# Minibinder substitutions against a Paenibacillus acetyltransferase domain protein

A phenylalanine in a loop of the target, an acetyltransferase domain protein from Paenibacillus, lay against the strands of a 64-residue starting minibinder. Binding was predicted by computer and never assayed, so every structure and outcome here came from calculation.

Target sequence: MNTRMAVSVNEVTKEQVQAAIDFMVGIRSEVFPMLQNDPLPKDMADFEQVYLGPEDASFFVASAEDGRVVGTIGVLRYDDRIEAIRGRYNQESVAEIVRCFVGPAARRAGVGSLLFRKAANFAMDAGYPMLYLHTHHFLSGAVAFWQRQGFSIFLDQRDDWETIHMERSKSCSIE

Starting binder sequence: MLKIRYVIYEGETFAIIQWRSKNTGKLLYMLYPPGVDTTVVVTAENFEEAAEELFRRYEELLAQ

This is the structural model for those sequences.
Amino acid sequence: MNTRMAVSVNEVTKEQVQAAIDFMVGIRSEVFPMLQNDPLPKDMADFEQVYLGPEDASFFVASAEDGRVVGTIGVLRYDDRIEAIRGRYNQESVAEIVRCFVGPAARRAGVGSLLFRKAANFAMDAGYPMLYLHTHHFLSGAVAFWQRQGFSIFLDQRDDWETIHMERSKSCSIE
Amino acid sequence: MLKIRYVIYEGETFAIIQWRSKNTGKLLYMLYPPGVDTTVVVTAENFEEAAEELFRRYEELLAQ
């Protein structure tokens, strides 16, 4: 590898919040067009309250040299809302990785790994013993990417969305 | 309700994702991953017709 797109990754500033939301809405409309008429998700509508208010939540952006947001990742305390896995984490706090989006111009440049490293370091510093996420089998490359980050599949839900549930313990090395 | 089928096209695996439009009631189909940074959505009567149109457009986008 000789040349990569130059990006920087930082915890989102208040000044970057709208740009991050606009980026996520754009990616959501391209990857999930079946959701185009749904209301704005609550974590985007109440972004600062959700990601910047709590000490155990955070949000990171990857920015190109010109300041354009080209990637995102969020960390939230998992709230046990997902019925298919309800109760799995009833005795401990788990960090949920959400909104990991990498723009087309930044794909294959290691931006996803940089974003996850920041999110994982935050979760470790906040004291979370476990990381959780879900993805979908039809998102080619997604499961393999998370496996390279140390996640393991614990449930293939086999629902209409082909939802795959994955977790990683705090003892796993960050790659 | 989503329906997803996988096809192999020129040695690579693609997903064809079907859903029903809330606005028009028509069956919509997309190809994932897209060939370029453009997502194409088509209407069709079934997956076979959708695949023909989706890959035709995929080739057009690659040729640009």
């Amino acid at each position: 590898m000789n040349t990569r797109m130059a990006v920087s990754v930082n915890e989102v500033t208040k000044e970057q919040v709208q740009a991050a939301i606009d980026f996520m809405v754009g990616i959501r409309s391209e990857v999930f067009p079946m959701l185009q008429n749904d209301p704005l998700p609550k974590d985007m509508a109440d972004f600062e309250q959700v990601y910047l208010g709590p000490e155990d939540a955070s949000f990171f952006v990857a920015s190109a040299e010109d300041g354009r947001v080209v990637g995102t990742i969020g960390v939230l305390r998992y709230d046990d809302r997902i019925e298919a896995i309800r109760g799995r984490y009833n005795q401990e706090s788990v960090a949920e990785i959400v909104r990991c989006f990498v723009g087309p111009a930044a794909r294959r440049a290691g931006v996803g790994s940089l974003l996850f490293r920041k999110a994982a370091n935050f979760a470790m510093d906040a004291g979370y013993p476990m990381l959780y996420l879900h993805t979908h089998h039809f998102l080619s490359g997604a499961v393999a990417f998370w496996q390279r980050q140390g996640f393991s599949i614990f449930l293939d839900q086999r629902d209409d969305w082909e939802t795959i549930h994955m977790e990683r313990s705090k003892s796993c090395s960050i790659e | 309700m989503l329906k997803i089928r996988y096809v192999i096209y020129e040695g690579e695996t693609f997903a064809i994702i079907q859903w029903r439009s809330k606005n028009t009631g028509k069956l919509l189909y997309m190809l994932y991953p897209p060939g370029v940074d453009t997502t194409v959505v088509v209407t069709a009567e079934n997956f076979e017709e959708a695949a023909e149109e989706l890959f035709r457009r995929y080739e057009e986008l690659l040729a640009q």

That phenylalanine was target F138. Each step altered the parent, meaning the best binder so far, and all substituted positions belonged to the binder.

## Step 1: Y6R

Y to R at position 6 sharply decreased predicted affinity. On the first strand, Y6 had packed against target H137, F138 and E162 and hydrogen-bonded to E162. The variant had no reliable pose, suggesting that a complementary charge could not replace the ring.

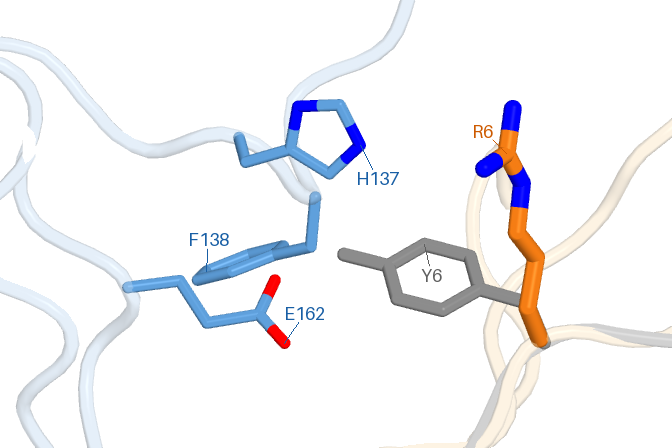
Y to R at position 6, overlaid on the parent's pose near target H137, F138 and E162, with the old side chain gray, the new orange and target residues blue. Dashes in these pictures mark polar contacts in a single prediction; the description keeps to bonds found in a majority of the models.

## Step 2: L2P, I17V, M30V, Y32L

With L to P at position 2, I to V at 17, M to V at 30 and Y to L at 32, the binder was predicted to bind far worse. The original residues had covered a largely hydrophobic target surface including P33, M34, F138 and W161. Lost packing may explain why no dependable pose emerged, but no substitution could be singled out.

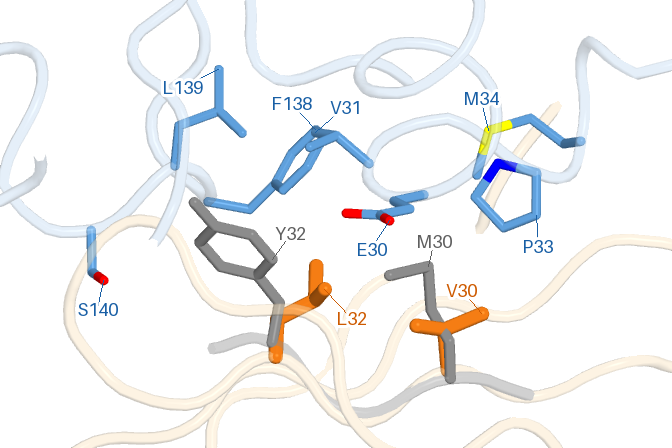
Y to L at 32 and M to V at 30, overlaid on the parent's pose near target P33, M34, F138 and L139.

## Step 3: Y6T

Y to T at position 6 badly underperformed in silico, leaving the pose uncertain. Threonine kept a hydroxyl but was probably too short to reach target E162 or cover H137 and F138 as tyrosine had.

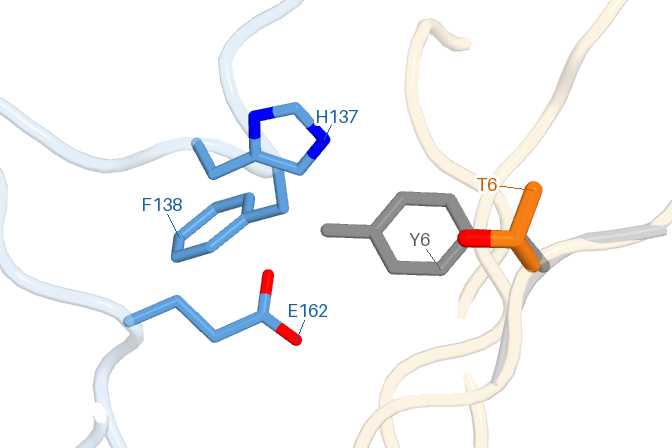
Y to T at position 6, overlaid on the parent's pose near target H137, F138 and E162.

## Step 4: D37F

D to F at position 37 increased predicted affinity and was carried forward. Both residues rested against target P104 from a binder loop, where the ring may have offered more nonpolar contact. Elsewhere, the backbone of binder L2 gained a hydrogen bond to target D160, while binder Y6 lost its packing against target F138.

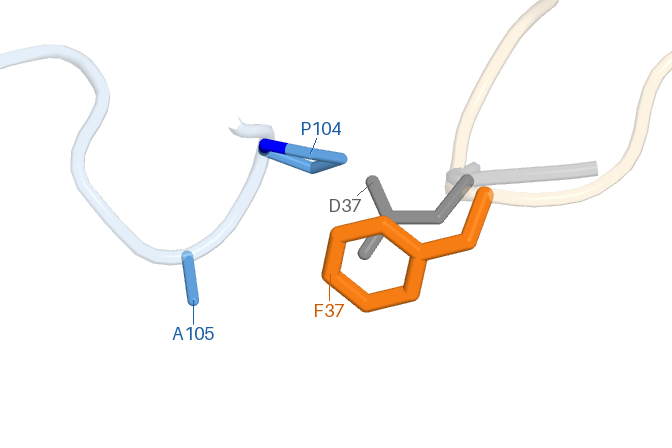
D to F at position 37, beside target P104 and A105.

## Step 5: I17V, F37D, T38A

I to V at position 17, F to D at 37 and T to A at 38 together outperformed the parent in silico, and this variant replaced it. The restored D37 now formed a salt bridge with target R107. A38 grazed target E30, where threonine had made no lasting contact.

On the second strand, V17 still met target F138, now joined by binder Y6 and A15. The smaller valine may have let that ring settle against the sheet, though its effect was not isolated.

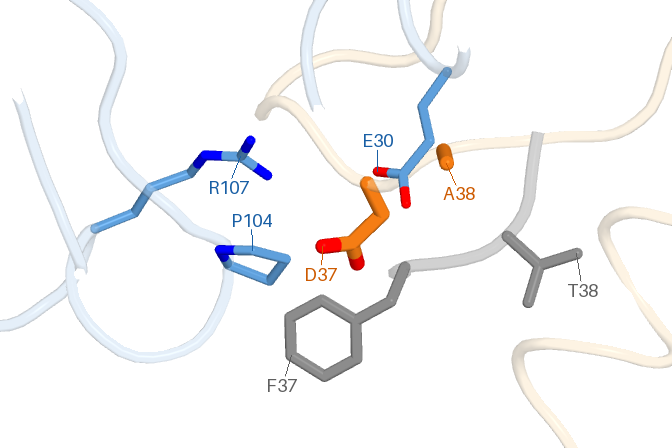
F to D at 37 and T to A at 38 near target E30, P104 and R107, with the old binder overlaid on the new pose.

## Step 6: V36G

Predicted affinity fell steeply with V to G at position 36, and the binder could not be placed reliably. V36 had hydrogen-bonded to target R107 through its backbone, which glycine could also do, so the contacts did not explain the loss.

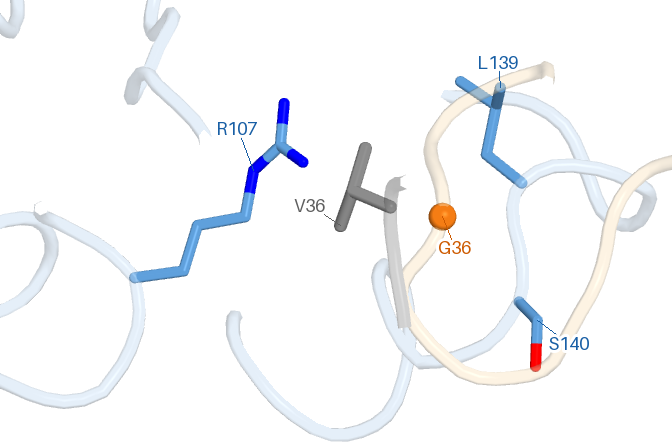
V to G at position 36, overlaid on the parent's pose near target R107, L139 and S140.

## Step 7: M1E

M to E at position 1 gave a variant predicted to bind much worse. M1 had only brushed target D160, yet no trustworthy pose remained. Repulsion between the new carboxylate and that aspartate was a possible cause.

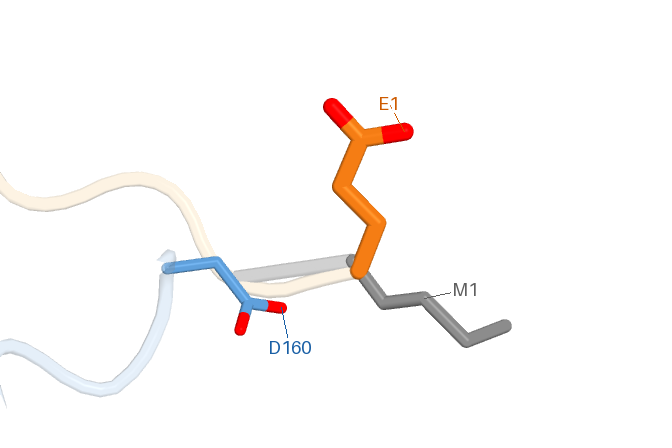
M to E at position 1, overlaid on the parent's pose near target D160.

## Step 8: Y6R, V36G, T39N

Combining Y to R at position 6, V to G at 36 and T to N at 39 greatly decreased predicted affinity. R6 touched target F138 and formed a salt bridge with E162, but lacked tyrosine's hydrogen bond to the F138 backbone. Position 36 lost its bond to target R107, and N39 picked up target P104. The pose shifted, separating binder L2 from target M34 and binder W19 from target P33.

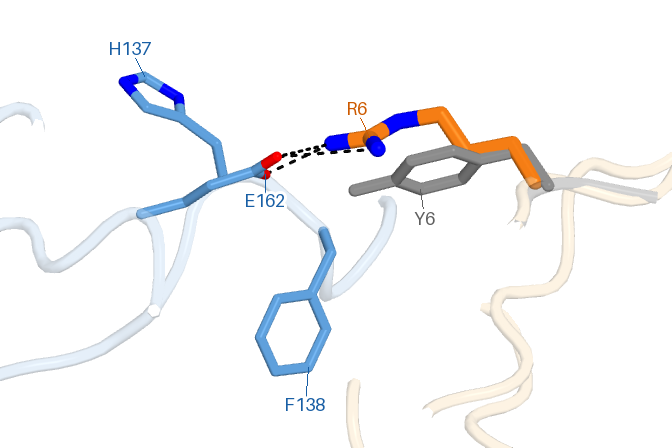
Y to R at position 6 near target H137, F138 and E162, with the old binder overlaid on the new pose.

## Step 9: V17E

V to E at position 17 underperformed severely in silico and yielded no credible pose. Valine had packed against target F138, and burying a carboxylate beside that ring probably cost too much in lost hydration.

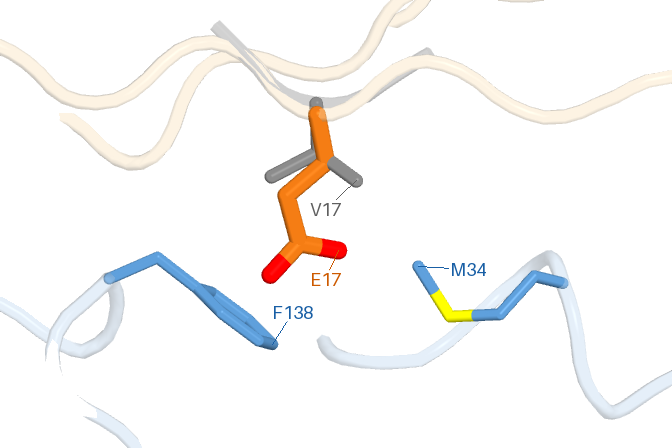
V to E at position 17, overlaid on the parent's pose near target M34 and F138.

## Step 10: I4Y, Y6D, P34Y

After I to Y at position 4, Y to D at 6 and P to Y at 34, predicted binding was far worse and the pose unresolved. Binder I4 and Y6 had both lain against target F138 and E162, while P34 had skimmed target S140. Crowding at position 4 or an acid facing E162 could each have contributed.

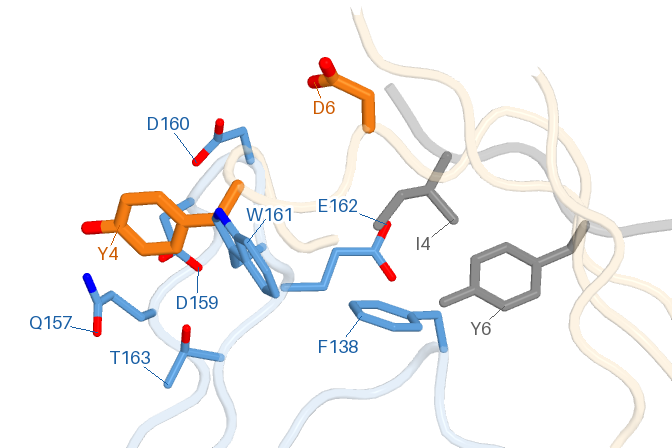
I to Y at 4 and Y to D at 6, overlaid on the parent's pose near target F138, D160, W161 and E162.

## Step 11: L2F, P34S, G35A

L to F at position 2, P to S at 34 and G to A at 35 caused a large drop in predicted affinity, with no convincing pose. L2 had fitted against target M34 and W161, and the other two had lightly touched target S140. The rigid ring may have fitted poorly, or losing proline and glycine may have reshaped their loop.

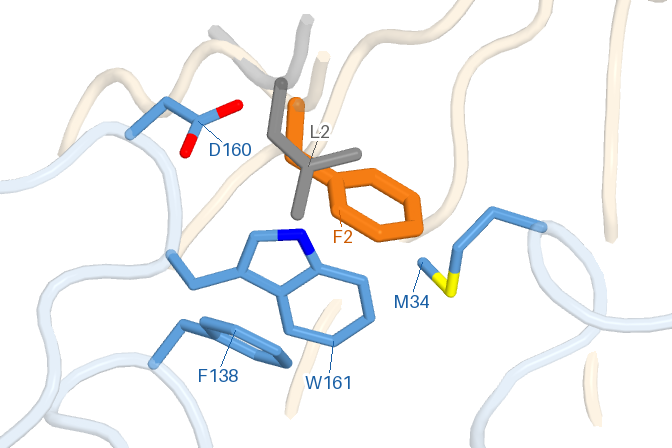
L to F at position 2, overlaid on the parent's pose near target M34, F138, D160 and W161.

## Step 12: Y6D, N23L, P33T

A variant carrying Y to D at position 6, N to L at 23 and P to T at 33 heavily underperformed in silico and could not be positioned with confidence. Binder N23 and P33 had made only marginal contacts. Losing tyrosine's packing and hydrogen bonds to target F138 and E162 was therefore the likeliest cause, though not an isolated one.

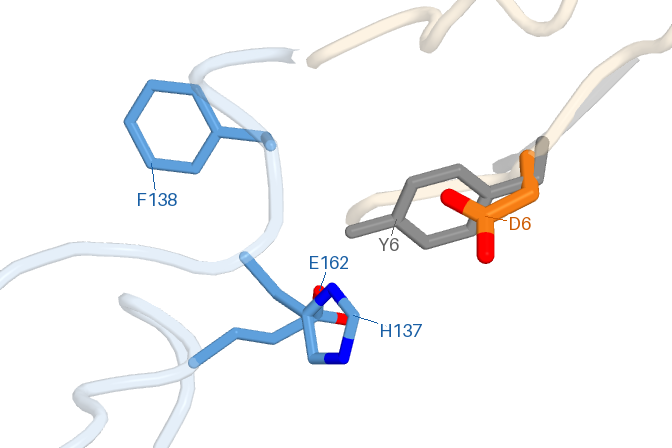
Y to D at position 6, overlaid on the parent's pose near target H137, F138 and E162.

## Step 13: N23D

N to D at position 23 left predicted affinity essentially unchanged, and the parent was kept. A glancing contact with target N37 became a hydrogen bond, perhaps worth little in competition with water.

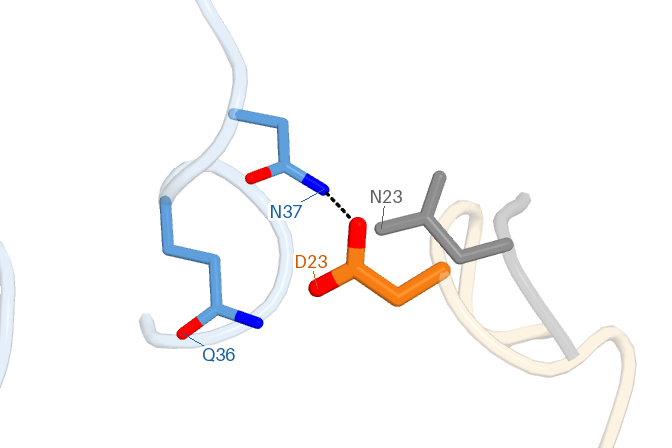
N to D at position 23, beside target Q36 and N37.

## Step 14: Y6R, S21V, V41T

Y to R at position 6, S to V at 21 and V to T at 41 made predicted binding much worse. The binder adopted a different pose, with position 41 moving from target P33 to V31 and position 21 still lacking a stable contact. R6 again paired with target E162 but missed the F138 backbone, apparently a poor exchange.

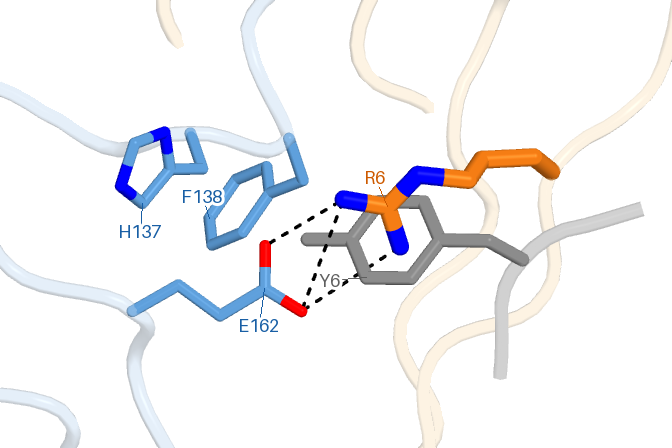
Y to R at position 6, beside target H137, F138 and E162.

## Step 15: I4V, I8E, L28E, V36G

With I to V at position 4, I to E at 8, L to E at 28 and V to G at 36, the variant was predicted to bind better and became the parent. V4 kept the packing against target F138 and E162, while strand positions 8 and 28 made no persistent target contact before or after.

G36 preserved the backbone bond to target R107, and the backbone of binder P34 gained one to target S140. Glycine alone had been very costly in step 6, so its effect seemingly depended on the accompanying substitutions, in a way the contacts did not reveal.

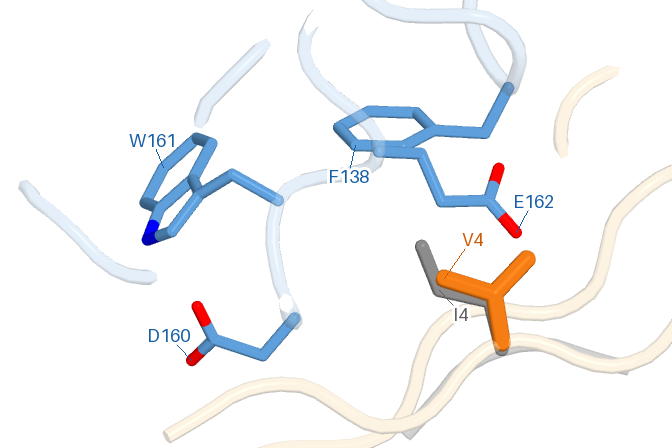
I to V at position 4, beside target F138, D160, W161 and E162.

## Step 16: A15K

A to K at position 15 strongly decreased predicted affinity. Like alanine, lysine met target F138 from the second strand, and it added a hydrogen bond to the target H137 backbone. However, binder Y6 lost its H137 packing and F138 backbone bond, and binder L2 lost its bond to target D160. The long side chain probably disturbed its neighbors' fit.

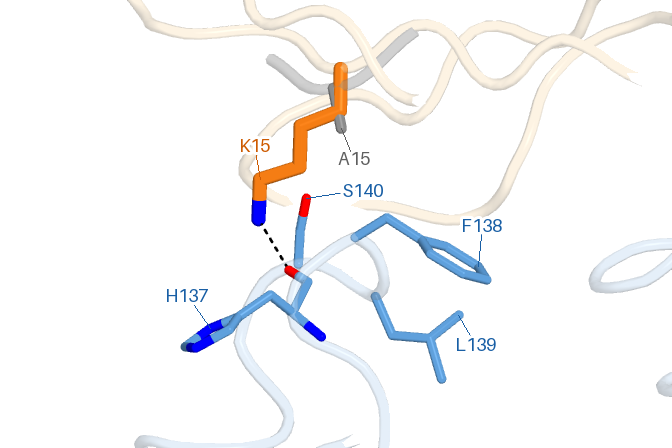
A to K at position 15, beside target H137, F138, L139 and S140.

## Step 17: V4L, N23I, P33D, V41R

Together, V to L at position 4, N to I at 23, P to D at 33 and V to R at 41 underperformed in silico by a wide margin. Each position kept its target neighbors, but I23 could not make asparagine's hydrogen bond to target N37, and R41 set a charged residue against nonpolar target P33. Binder Y6 and G36 lost their bonds to target F138 and R107, respectively. A new backbone bond between binder G35 and target G141 evidently did not compensate.

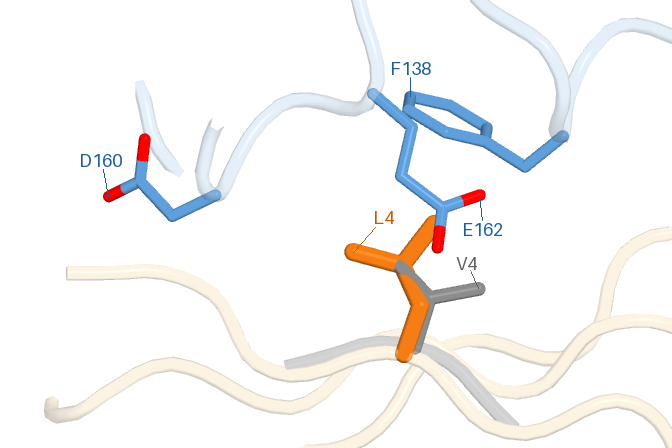
V to L at position 4, beside target F138, D160 and E162.

## Step 18: L2F, V4I, V17I, K22A

L to F at position 2, V to I at 4 and 17, and K to A at 22 were together predicted to bind far worse. F2 retained target D160 and W161 but lost M34, F138 and the backbone bond to D160. A22 gave up the salt bridge to target D38. Both isoleucines maintained their packing and had appeared in earlier parents, making positions 2 and 22 the likelier causes.

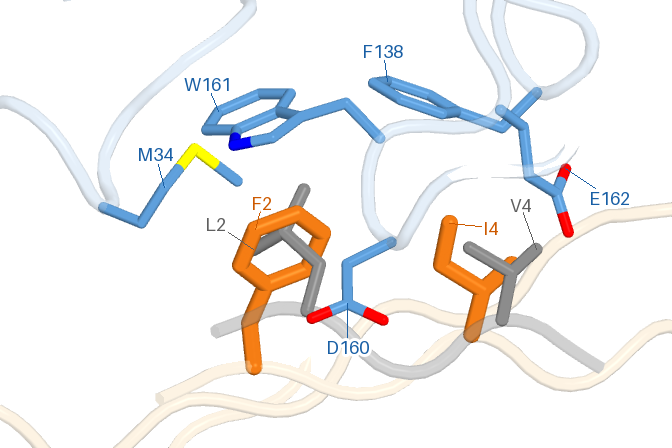
L to F at 2 and V to I at 4, beside target M34, F138, D160, W161 and E162.

## The final design: I4V, I8E, I17V, L28E, V36G, T38A

The step 15 variant was the best overall and was predicted to bind far better than the start.

Final binder sequence: MLKVRYVEYEGETFAIVQWRSKNTGKLEYMLYPPGGDATVVVTAENFEEAAEELFRRYEELLAQ

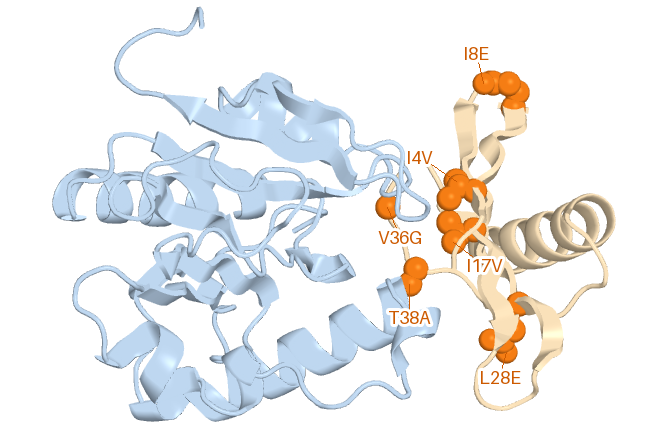
The final complex, with the target pale blue, the binder pale orange and side chains differing from the start as orange spheres.

## What the predictions favored

The predictions favored a nonpolar bed for target F138, formed by compact binder residues V4, A15 and V17 with L2 and Y32 alongside. Tyrosine was preferred at position 6, where it engaged target H137, E162 and the F138 backbone. Hydrophobic binder residues W19, M30 and V41 covered target P33, while L2 spanned target M34 and W161.

Around this core, binder K22 and D37 supplied opposite charges to target D38 and R107. The backbone at binder P34 and G36 hydrogen-bonded to target S140 and R107.

Single substitutions argued against arginine or threonine at position 6, glutamate at 1 or 17, lysine at 15, and glycine introduced alone at 36. Replacing L2, K22 or V41 also looked unfavorable, but only combined substitutions tested them. A new polar contact did not improve predicted binding when it came at the expense of Y6's fit.